Q: What is the target?

A: It is a conserved domain protein from Turicibacter, possibly just one domain of it.

Q: Here is the target sequence: MSVVEIHMELTNKQYALQDHLFELQHEMDLVEKNIEAHEQDPFISEEQVQSLYRHLWSLQADFNESKKELETVKKRLSELVEIVGGIMSSDF

And here is the starting minibinder, of 89 residues: SNPNASILNEDEVKAFALEATIQVAAFIARKDAAGEVDSLDEFRDEMLGKFRSKMLAQPDIDFTEDQVDFIMAYMREYLTEVVRYLQSQ

Backbone model:
Amino acid sequence: MSVVEIHMELTNKQYALQDHLFELQHEMDLVEKNIEAHEQDPFISEEQVQSLYRHLWSLQADFNESKKELETVKKRLSELVEIVGGIMSSDF
Amino acid sequence: SNPNASILNEDEVKAFALEATIQVAAFIARKDAAGEVDSLDEFRDEMLGKFRSKMLAQPDIDFTEDQVDFIMAYMREYLTEVVRYLQSQ
């Protein structure tokens, strides 16, 4: 596998997680707006409102899990970069 | 010695190989620009050997034999292209 292919693979994984977080945030914002609108509508059922809250909670859980995964990936990659830097700086 | 030394997973090995390649390539190019390299082919081989030795001396990571073979083959492939580029200037 070439250097360019490996670089793109690792970068794409990090970007995919960042894009996923942006998408989840957007979806959470839309669900929150729907909840606000439904609170002002006397014809909306309690079950419909509860379904929106369950959806929001699910999106928040996915967001938090993906954020932790992204943070873990970044930390591990930073550690490896520092190890290489140490090799290159110590009387190389 | 470090009894808590970690073993890299597949993605981490690739990340390490990429970063090592980038930094060693930059080092070779810098030394060549400074007029400090007589033979780029020999210098590449010397730097690969030196990196291998220092990589294996790292206390925080236990590289497997297969991981060392992958990293060194990866670096040699790219650095050979870097040397060809520098020789063509």
């Amino acid at each position: 596998m070439s250097v360019v292919e490996i670089h793109m693979e690792l970068t794409n994984k990090q970007y995919a997680l960042q894009d996923h977080l942006f998408e989840l945030q957007h979806e959470m914002d839309l669900v929150e707006k729907n909840i606000e609108a439904h609170e002002q509508d006397p014809f909306i059922s309690e079950e419909q409102v509860q379904s929106l809250y369950r959806h929001l909670w699910s999106l928040q859980a996915d967001f938090n899990e993906s954020k932790k995964e992204l943070e873990t990936v970044k930390k591990r990659l930073s550690e490896l970069v520092e190890i290489v830097g140490g090799i290159m700086s110590s009387d190389f | 010695s470090n009894p808590n030394a970690s073993i890299l997973n597949e993605d981490e090995v690739k990340a390490f190989a990429l970063e090592a390649t980038i930094q060693v390539a930059a080092f070779i190019a810098r030394k060549d620009a400074a007029g400090e390299v007589d033979s780029l082919d020999e210098f590449r081989d010397e730097m690969l050997g030196k990196f291998r030795s220092k990589m294996l001396a790292q206390p925080d990571i236990d590289f497997t034999e297969d991981q060392v073979d992958f990293i060194m083959a990866y670096m040699r492939e790219y650095l050979t292209e870097v040397v060809r580029y520098l020789q063509s200037q």

Where do they meet?

A: The site is mostly helical and joins both ends of the target chain. Target V3, I6, L80, V81, I83, V84, I87, M88 and F92 offer a hydrophobic surface, accompanied by charged E9, K13 and R76. Nothing here is measured: the structures and the effects on binding are all computed. Each trial edits the best design so far, called the template.

Q: Trial 1 is S6M/D60R/Y78N. Binder loop residues S6 and D60 have no lasting target contact, while Y78 in helix 3 touches target V3. Is this likely to harm binding?

A: No, it is predicted to help, and becomes the template. M6 lies against target R76, E79 and L80, and R60 forms a salt bridge with target E82 while touching I83. N78 still meets target V3, and the binder's I7 backbone gains a hydrogen bond to target R76. Engaging the loops may explain the gain, but no edit is isolated.

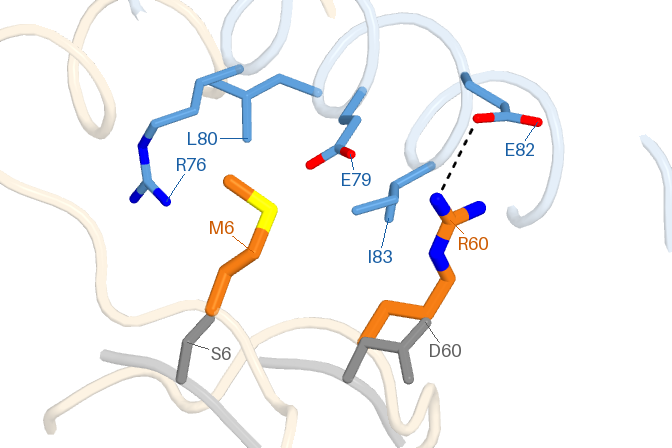
S6M and D60R, with old side chains gray, new ones orange, and target R76, E79, L80, E82 and I83 blue. These views use one predicted model apiece and draw its polar contacts as dashes; only those that persist from model to model count as bonds in the text.

Q: Trial 2 is E19F. Binder E19, in helix 1, rests against target V81 and V84. Would this mature affinity?

A: Yes, predicted affinity rises, and the edit is carried forward. F19 contacts target L80 and V81. An aromatic ring probably suits this nonpolar patch better than a carboxylate, which is costly to remove from water.

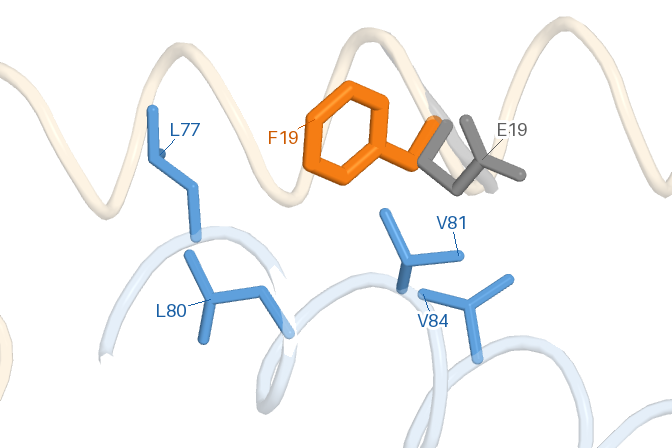
E19F with target L77, L80, V81 and V84.

Q: Trial 3 is F27Y, where the binder's helix 1 meets target M88 and F92. Would it disrupt binding?

A: No, modelled binding looks undisturbed, and the template keeps F27. Y27 has the same partners, suggesting that the hydroxyl adds little.

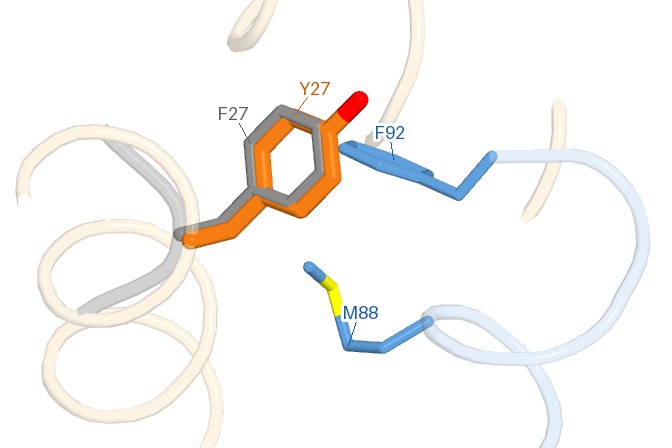
F27Y beside target M88 and F92.

Q: Trial 4 is R60K. Binder R60 pairs with target E82 and touches I83. Is harm likely?

A: No, the prediction is neutral, so R60 stays. K60 touches target I83 without the salt bridge, which may therefore be worth little.

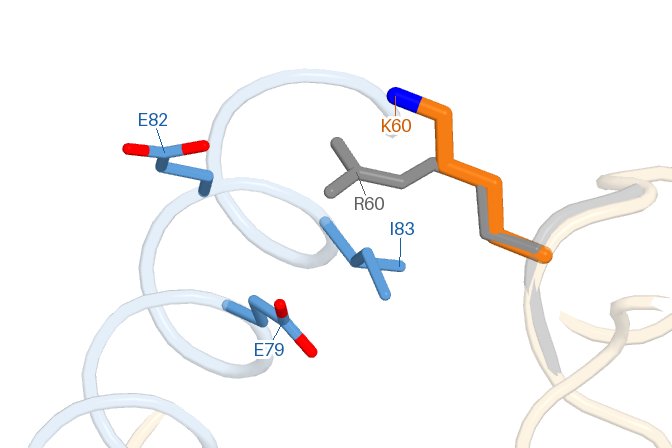
R60K near target E79, E82 and I83.

Q: Trial 5 is K54S. Binder K54, in helix 2, lies along target I87 and F92 and hydrogen-bonds to S90. Does affinity mature?

A: No, computed affinity stays flat, and K54 remains. S54 touches target I87 and hydrogen-bonds to D91. Binder K50 loses its bond to the target's F92 backbone, and binder Q58 leaves target I87. The gains and losses may cancel.

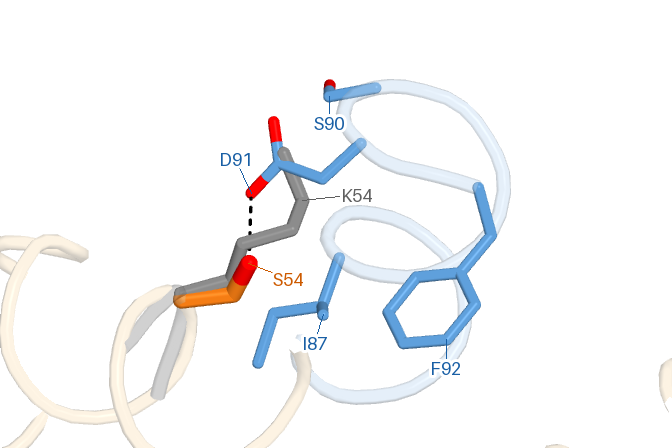
K54S among target I87, S90, D91 and F92.

Q: Trial 6 is R60M, removing the binder's charge beside target E82 and I83. Would that disrupt binding?

A: No, predicted binding holds, and the template is unchanged. M60 still meets target I83, and binder K54 gains a salt bridge to target D91. Binder M6 and Q58 lose touch with target E79 and I83, respectively. Again, the bridge to target E82 looks dispensable.

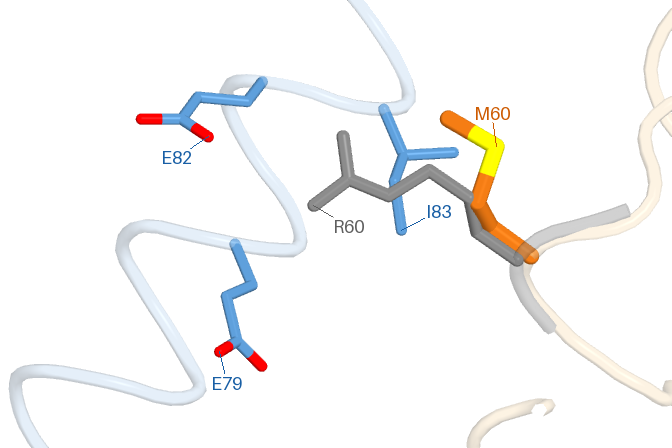
R60M near target E79, E82 and I83.

Q: Trial 7 is L8V/Q23F/F27D. Binder loop residue L8 touches target L80. In helix 1, Q23 meets target V84 and M88, and F27 meets target M88 and F92. Is this likely to be harmful?

A: No, it is modelled as neutral and is not kept. V8 only grazes the target and D27 retains just target M88, but F23 spreads over target V81, V84, G85 and M88. One ring gained may offset another lost.

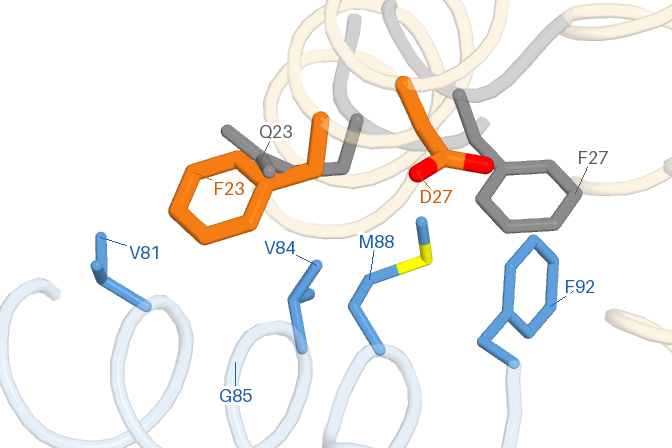
Q23F and F27D with target V81, V84, G85, M88 and F92.

Q: Trial 8 is A15S/M47W/F51D. Binder A15, in helix 1, touches target L10. In helix 2, M47 meets target F92, and F51 sits against target I87, M88 and F92. Would these edits improve affinity?

A: No, predicted affinity erodes, and the template stands. In a shifted pose, S15 and W47 hardly reach the target, while D51 touches target M88 and hydrogen-bonds to S89. Binder Q23 and F27 both lose target M88. Replacing a ring with a charge among hydrophobic residues is a plausible cause, though the other edits may contribute.

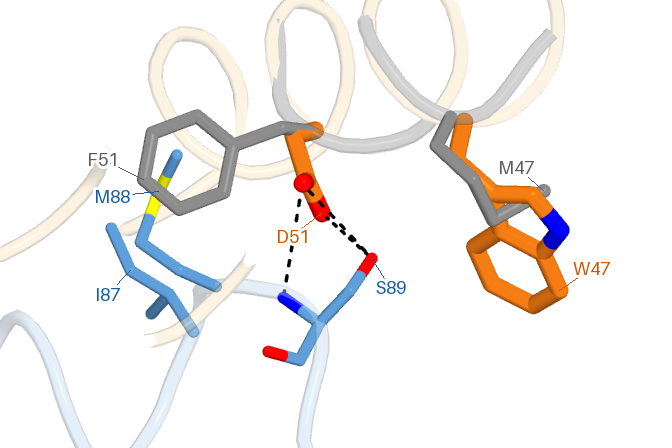
F51D and M47W near target I87, M88 and S89, with the old binder laid onto the new pose.

Q: Trial 9 is F16L/L18Y/M55K. In binder helix 1, F16 contacts target L80 and V84, and L18 contacts target V3, I6 and H7. Binder M55, in helix 2, skims target I87. Would binding be disrupted?

A: Yes, the prediction is far worse, and the edits are dropped. The binder cannot be placed reliably, so contacts cannot explain the result. Reshaping a close hydrophobic fit or adding a charge near it could be responsible.

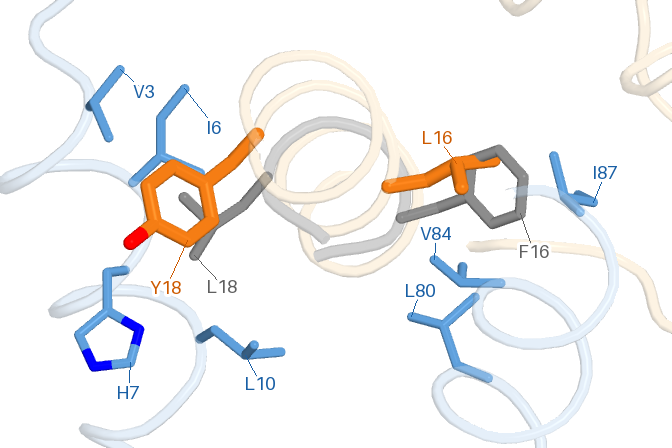
L18Y and F16L with target V3, I6, H7, L80 and V84.

Q: Trial 10 is M6L. Binder M6 lies against target R76, E79 and L80. Is this likely to hurt?

A: No, it is expected to be neutral, and M6 stays. L6 only brushes the target, and binder E12 fits less closely against target R76. Methionine's particular contacts appear inessential.

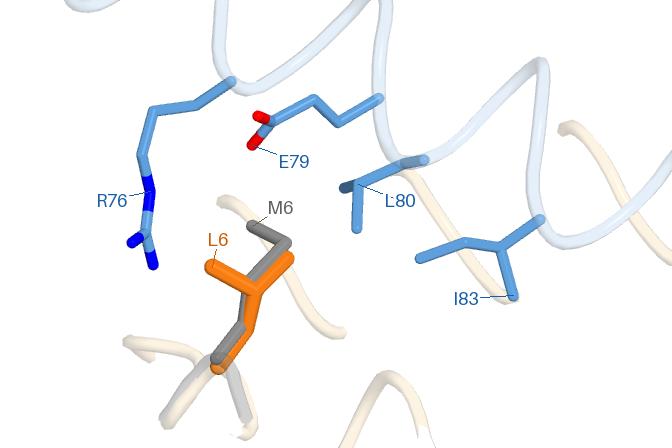
M6L beside target R76, E79, L80 and I83.

Q: Trial 11 is I7M. This binder loop residue hydrogen-bonds to target R76 through its backbone. Would the edit count as affinity maturation?

A: No, modelled affinity is level, so I7 remains. M7 makes the same backbone bond, which probably depends little on the side chain.

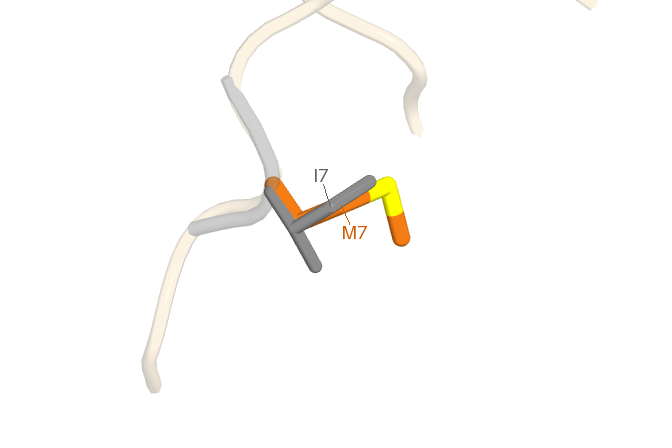
I7M, with no target residue close enough to be drawn.

Q: Trial 12 is Y74F. Binder Y74, in helix 3, touches target V3 and I6 and hydrogen-bonds to the V3 backbone. Would this disrupt binding?

A: No, it enhances predicted binding and joins the template. F74 gives up the hydrogen bond but contacts target M1, S2, V3 and I6. Without the hydroxyl, the ring may settle better against the target's N terminus, with no polar group to strip of water.

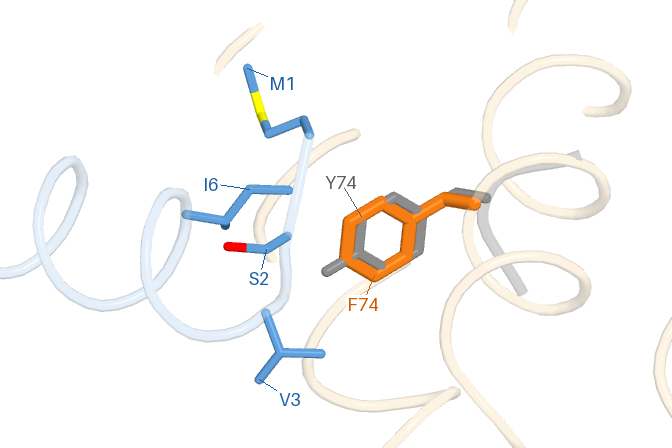
Y74F with target M1, S2, V3 and I6.

Q: Trial 13 is T21Y/Q58H/R60D. Binder T21, in helix 1, grazes target V3. Loop residue Q58 meets target I83 and I87, and R60 meets target E82 and I83. Is this likely to be harmful?

A: No, it is predicted to be neutral, leaving the template as it is. Y21 reaches target V3, H58 keeps the same partners, and D60 loses the salt bridge. Binder L18 and F74 lose target V3 and S2, respectively, so the new contact may merely offset losses.

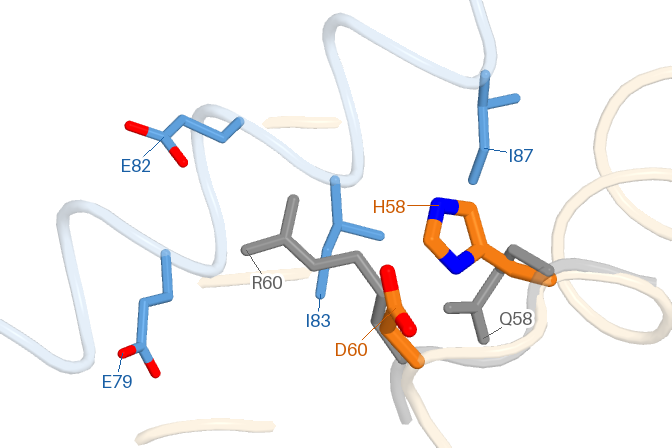
Q58H and R60D near target E79, E82, I83 and I87.

Q: Trial 14 is M6E/R60I/F74W. Binder M6 touches target R76, E79 and L80; R60 meets target E82 and I83; and F74 covers target M1, S2, V3 and I6. Would affinity mature?

A: No, computed affinity falls sharply, and none is kept. E6 forms a salt bridge with target R76, but binder I7 loses its backbone bond there. I60 retains target I83, and W74 only target I6. Since position 60 tolerates other edits, tryptophan's bulk or the new loop charge seems the likelier cause.

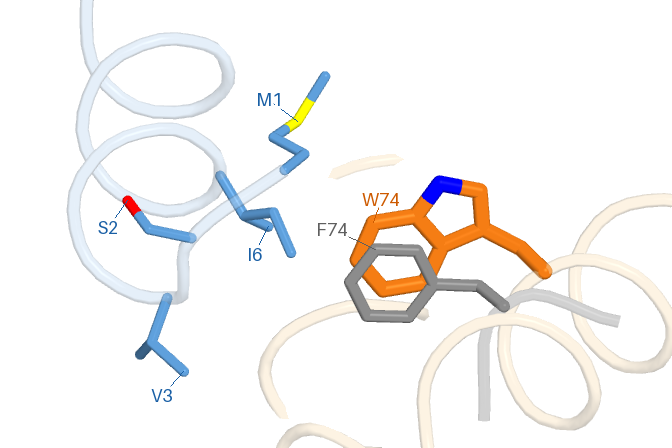
F74W with target M1, S2, V3 and I6.

Q: Trial 15 is F19R/Q58N/F74Y. Binder F19 contacts target L80 and V81, Q58 contacts target I83 and I87, and F74 covers the target's N terminus. Would binding suffer?

A: Yes, modelled binding is severely disrupted, and the template stands. R19 meets target V81 and V84, and both it and binder F16 are out of contact with target L80. N58 scarcely reaches its partners, and Y74 regains its bond to the target's V3 backbone. Losing both favorable phenylalanines probably matters, though the shares cannot be separated.

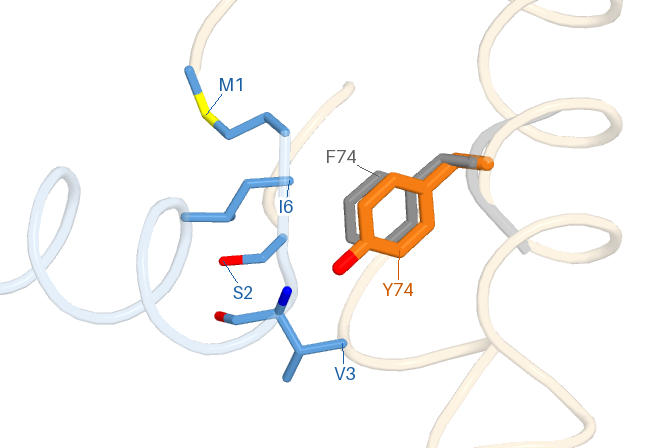
F74Y with target M1, S2, V3 and I6.

Q: Trial 16 is I7V/E12D/F19Y. Binder I7 bonds to target R76. E12, in helix 1, forms a salt bridge with that arginine and touches target L80, and F19 meets target L80 and V81. Is harm likely?

A: No, the prediction is neutral, and the edits are not adopted. V7 and D12 preserve the bonds to target R76, and Y19 meets target V81 and V84. Binder L8 and F16 lose target L80, while binder D11 gains target L10. Keeping a ring and the polar links may be enough.

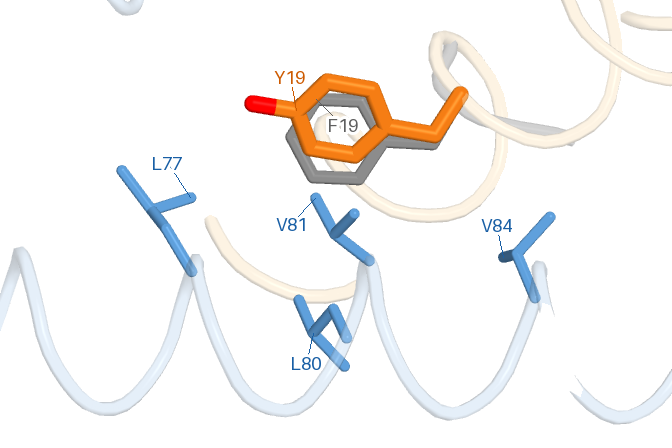
F19Y with target L77, L80, V81 and V84.

Q: Trial 17 is K14L. Binder K14, in helix 1, lies against target M1 and I6 and forms a salt bridge with E9. Would this mature affinity?

A: No, predicted affinity erodes, so K14 stays. L14 retains only target I6, and binder F74 loses target S2. Lysine probably suits this spot because it offers both a nonpolar stem and a charged tip.

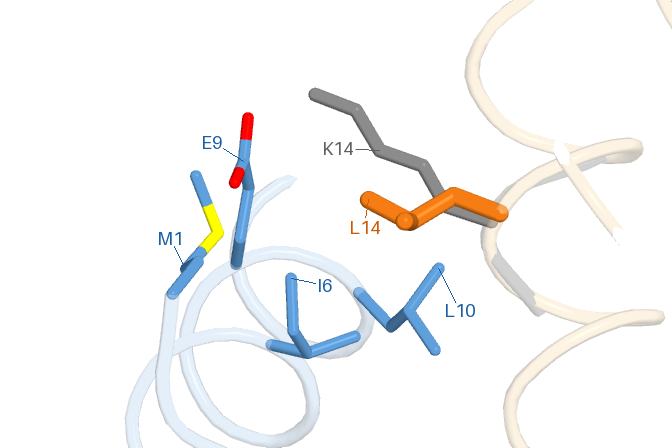
K14L among target M1, I6, E9 and L10.

Q: Trial 18 is L8E/F27W/K50I. Binder L8 touches target L80, and F27 meets target M88 and F92. K50, in helix 2, touches target F92 and hydrogen-bonds to the D91 and F92 backbone. Would binding be disrupted?

A: Yes, computed binding weakens, and the template is retained. W27 keeps the same partners, while I50 touches target F92 without the hydrogen bonds. E8 moves to target R76, which binder M6 and I7 no longer hold. The disturbed loop or the missing bonds could each contribute.

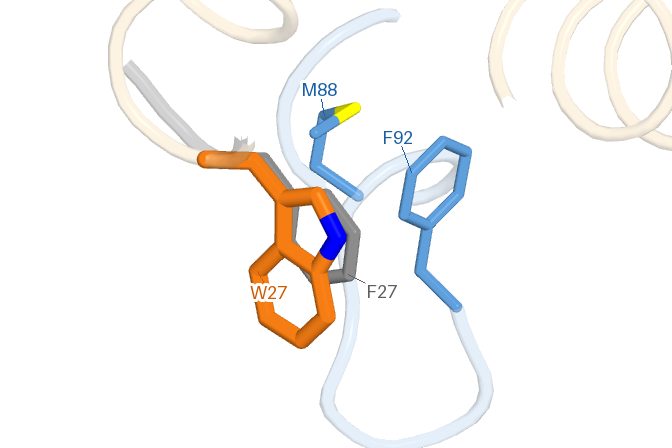
F27W beside target M88 and F92.

Q: Trial 19 is Q23R. In this template, binder Q23 touches target V84. Is the edit likely to hurt?

A: No, it is predicted to be neutral, and Q23 stays. R23 also reaches target M88, apparently to little effect.

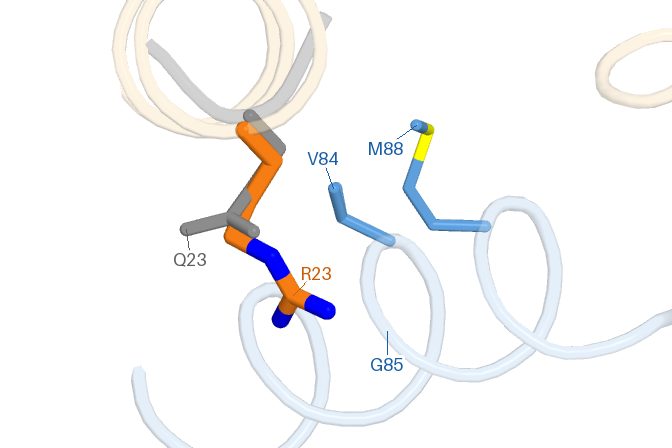
Q23R near target V84, G85 and M88.

Q: Which design comes out best overall?

A: The one carrying S6M/E19F/D60R/Y74F/Y78N, which has a confidently modelled interface and is predicted to bind far better than the start. Its sequence is: SNPNAMILNEDEVKAFALFATIQVAAFIARKDAAGEVDSLDEFRDEMLGKFRSKMLAQPRIDFTEDQVDFIMAFMRENLTEVVRYLQSQ

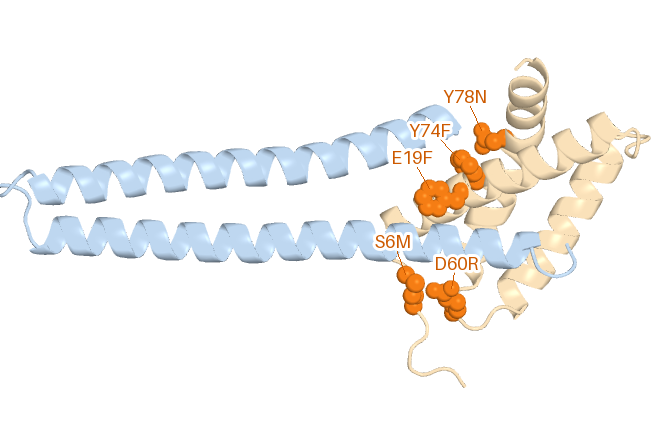
The final complex, with the target pale blue, the binder pale orange and side chains that differ from the start as orange spheres.

Q: What does this target want from a binder?

A: The predictions favor hydrophobic coverage supported by polar links. The clearest preferences are phenylalanine over glutamate at binder position 19, against target L80 and V81; phenylalanine over tyrosine at 74, against the target's N terminus; and lysine over leucine at 14, beside target E9.

Grouped edits suggest, less certainly, keeping binder F16, L18 and F51 on the hydrophobic surface, K50 bonded to the target's C-terminal backbone, and the I7 backbone bonded to target R76. Binder positions 7, 23, 27, 54 and 60 tolerate other side chains.

The predictions disfavor combinations that put charge at binder positions 6, 8, 19, 51 or 55, or extra bulk at 18, 47 or 74, although none of those edits is assessed alone.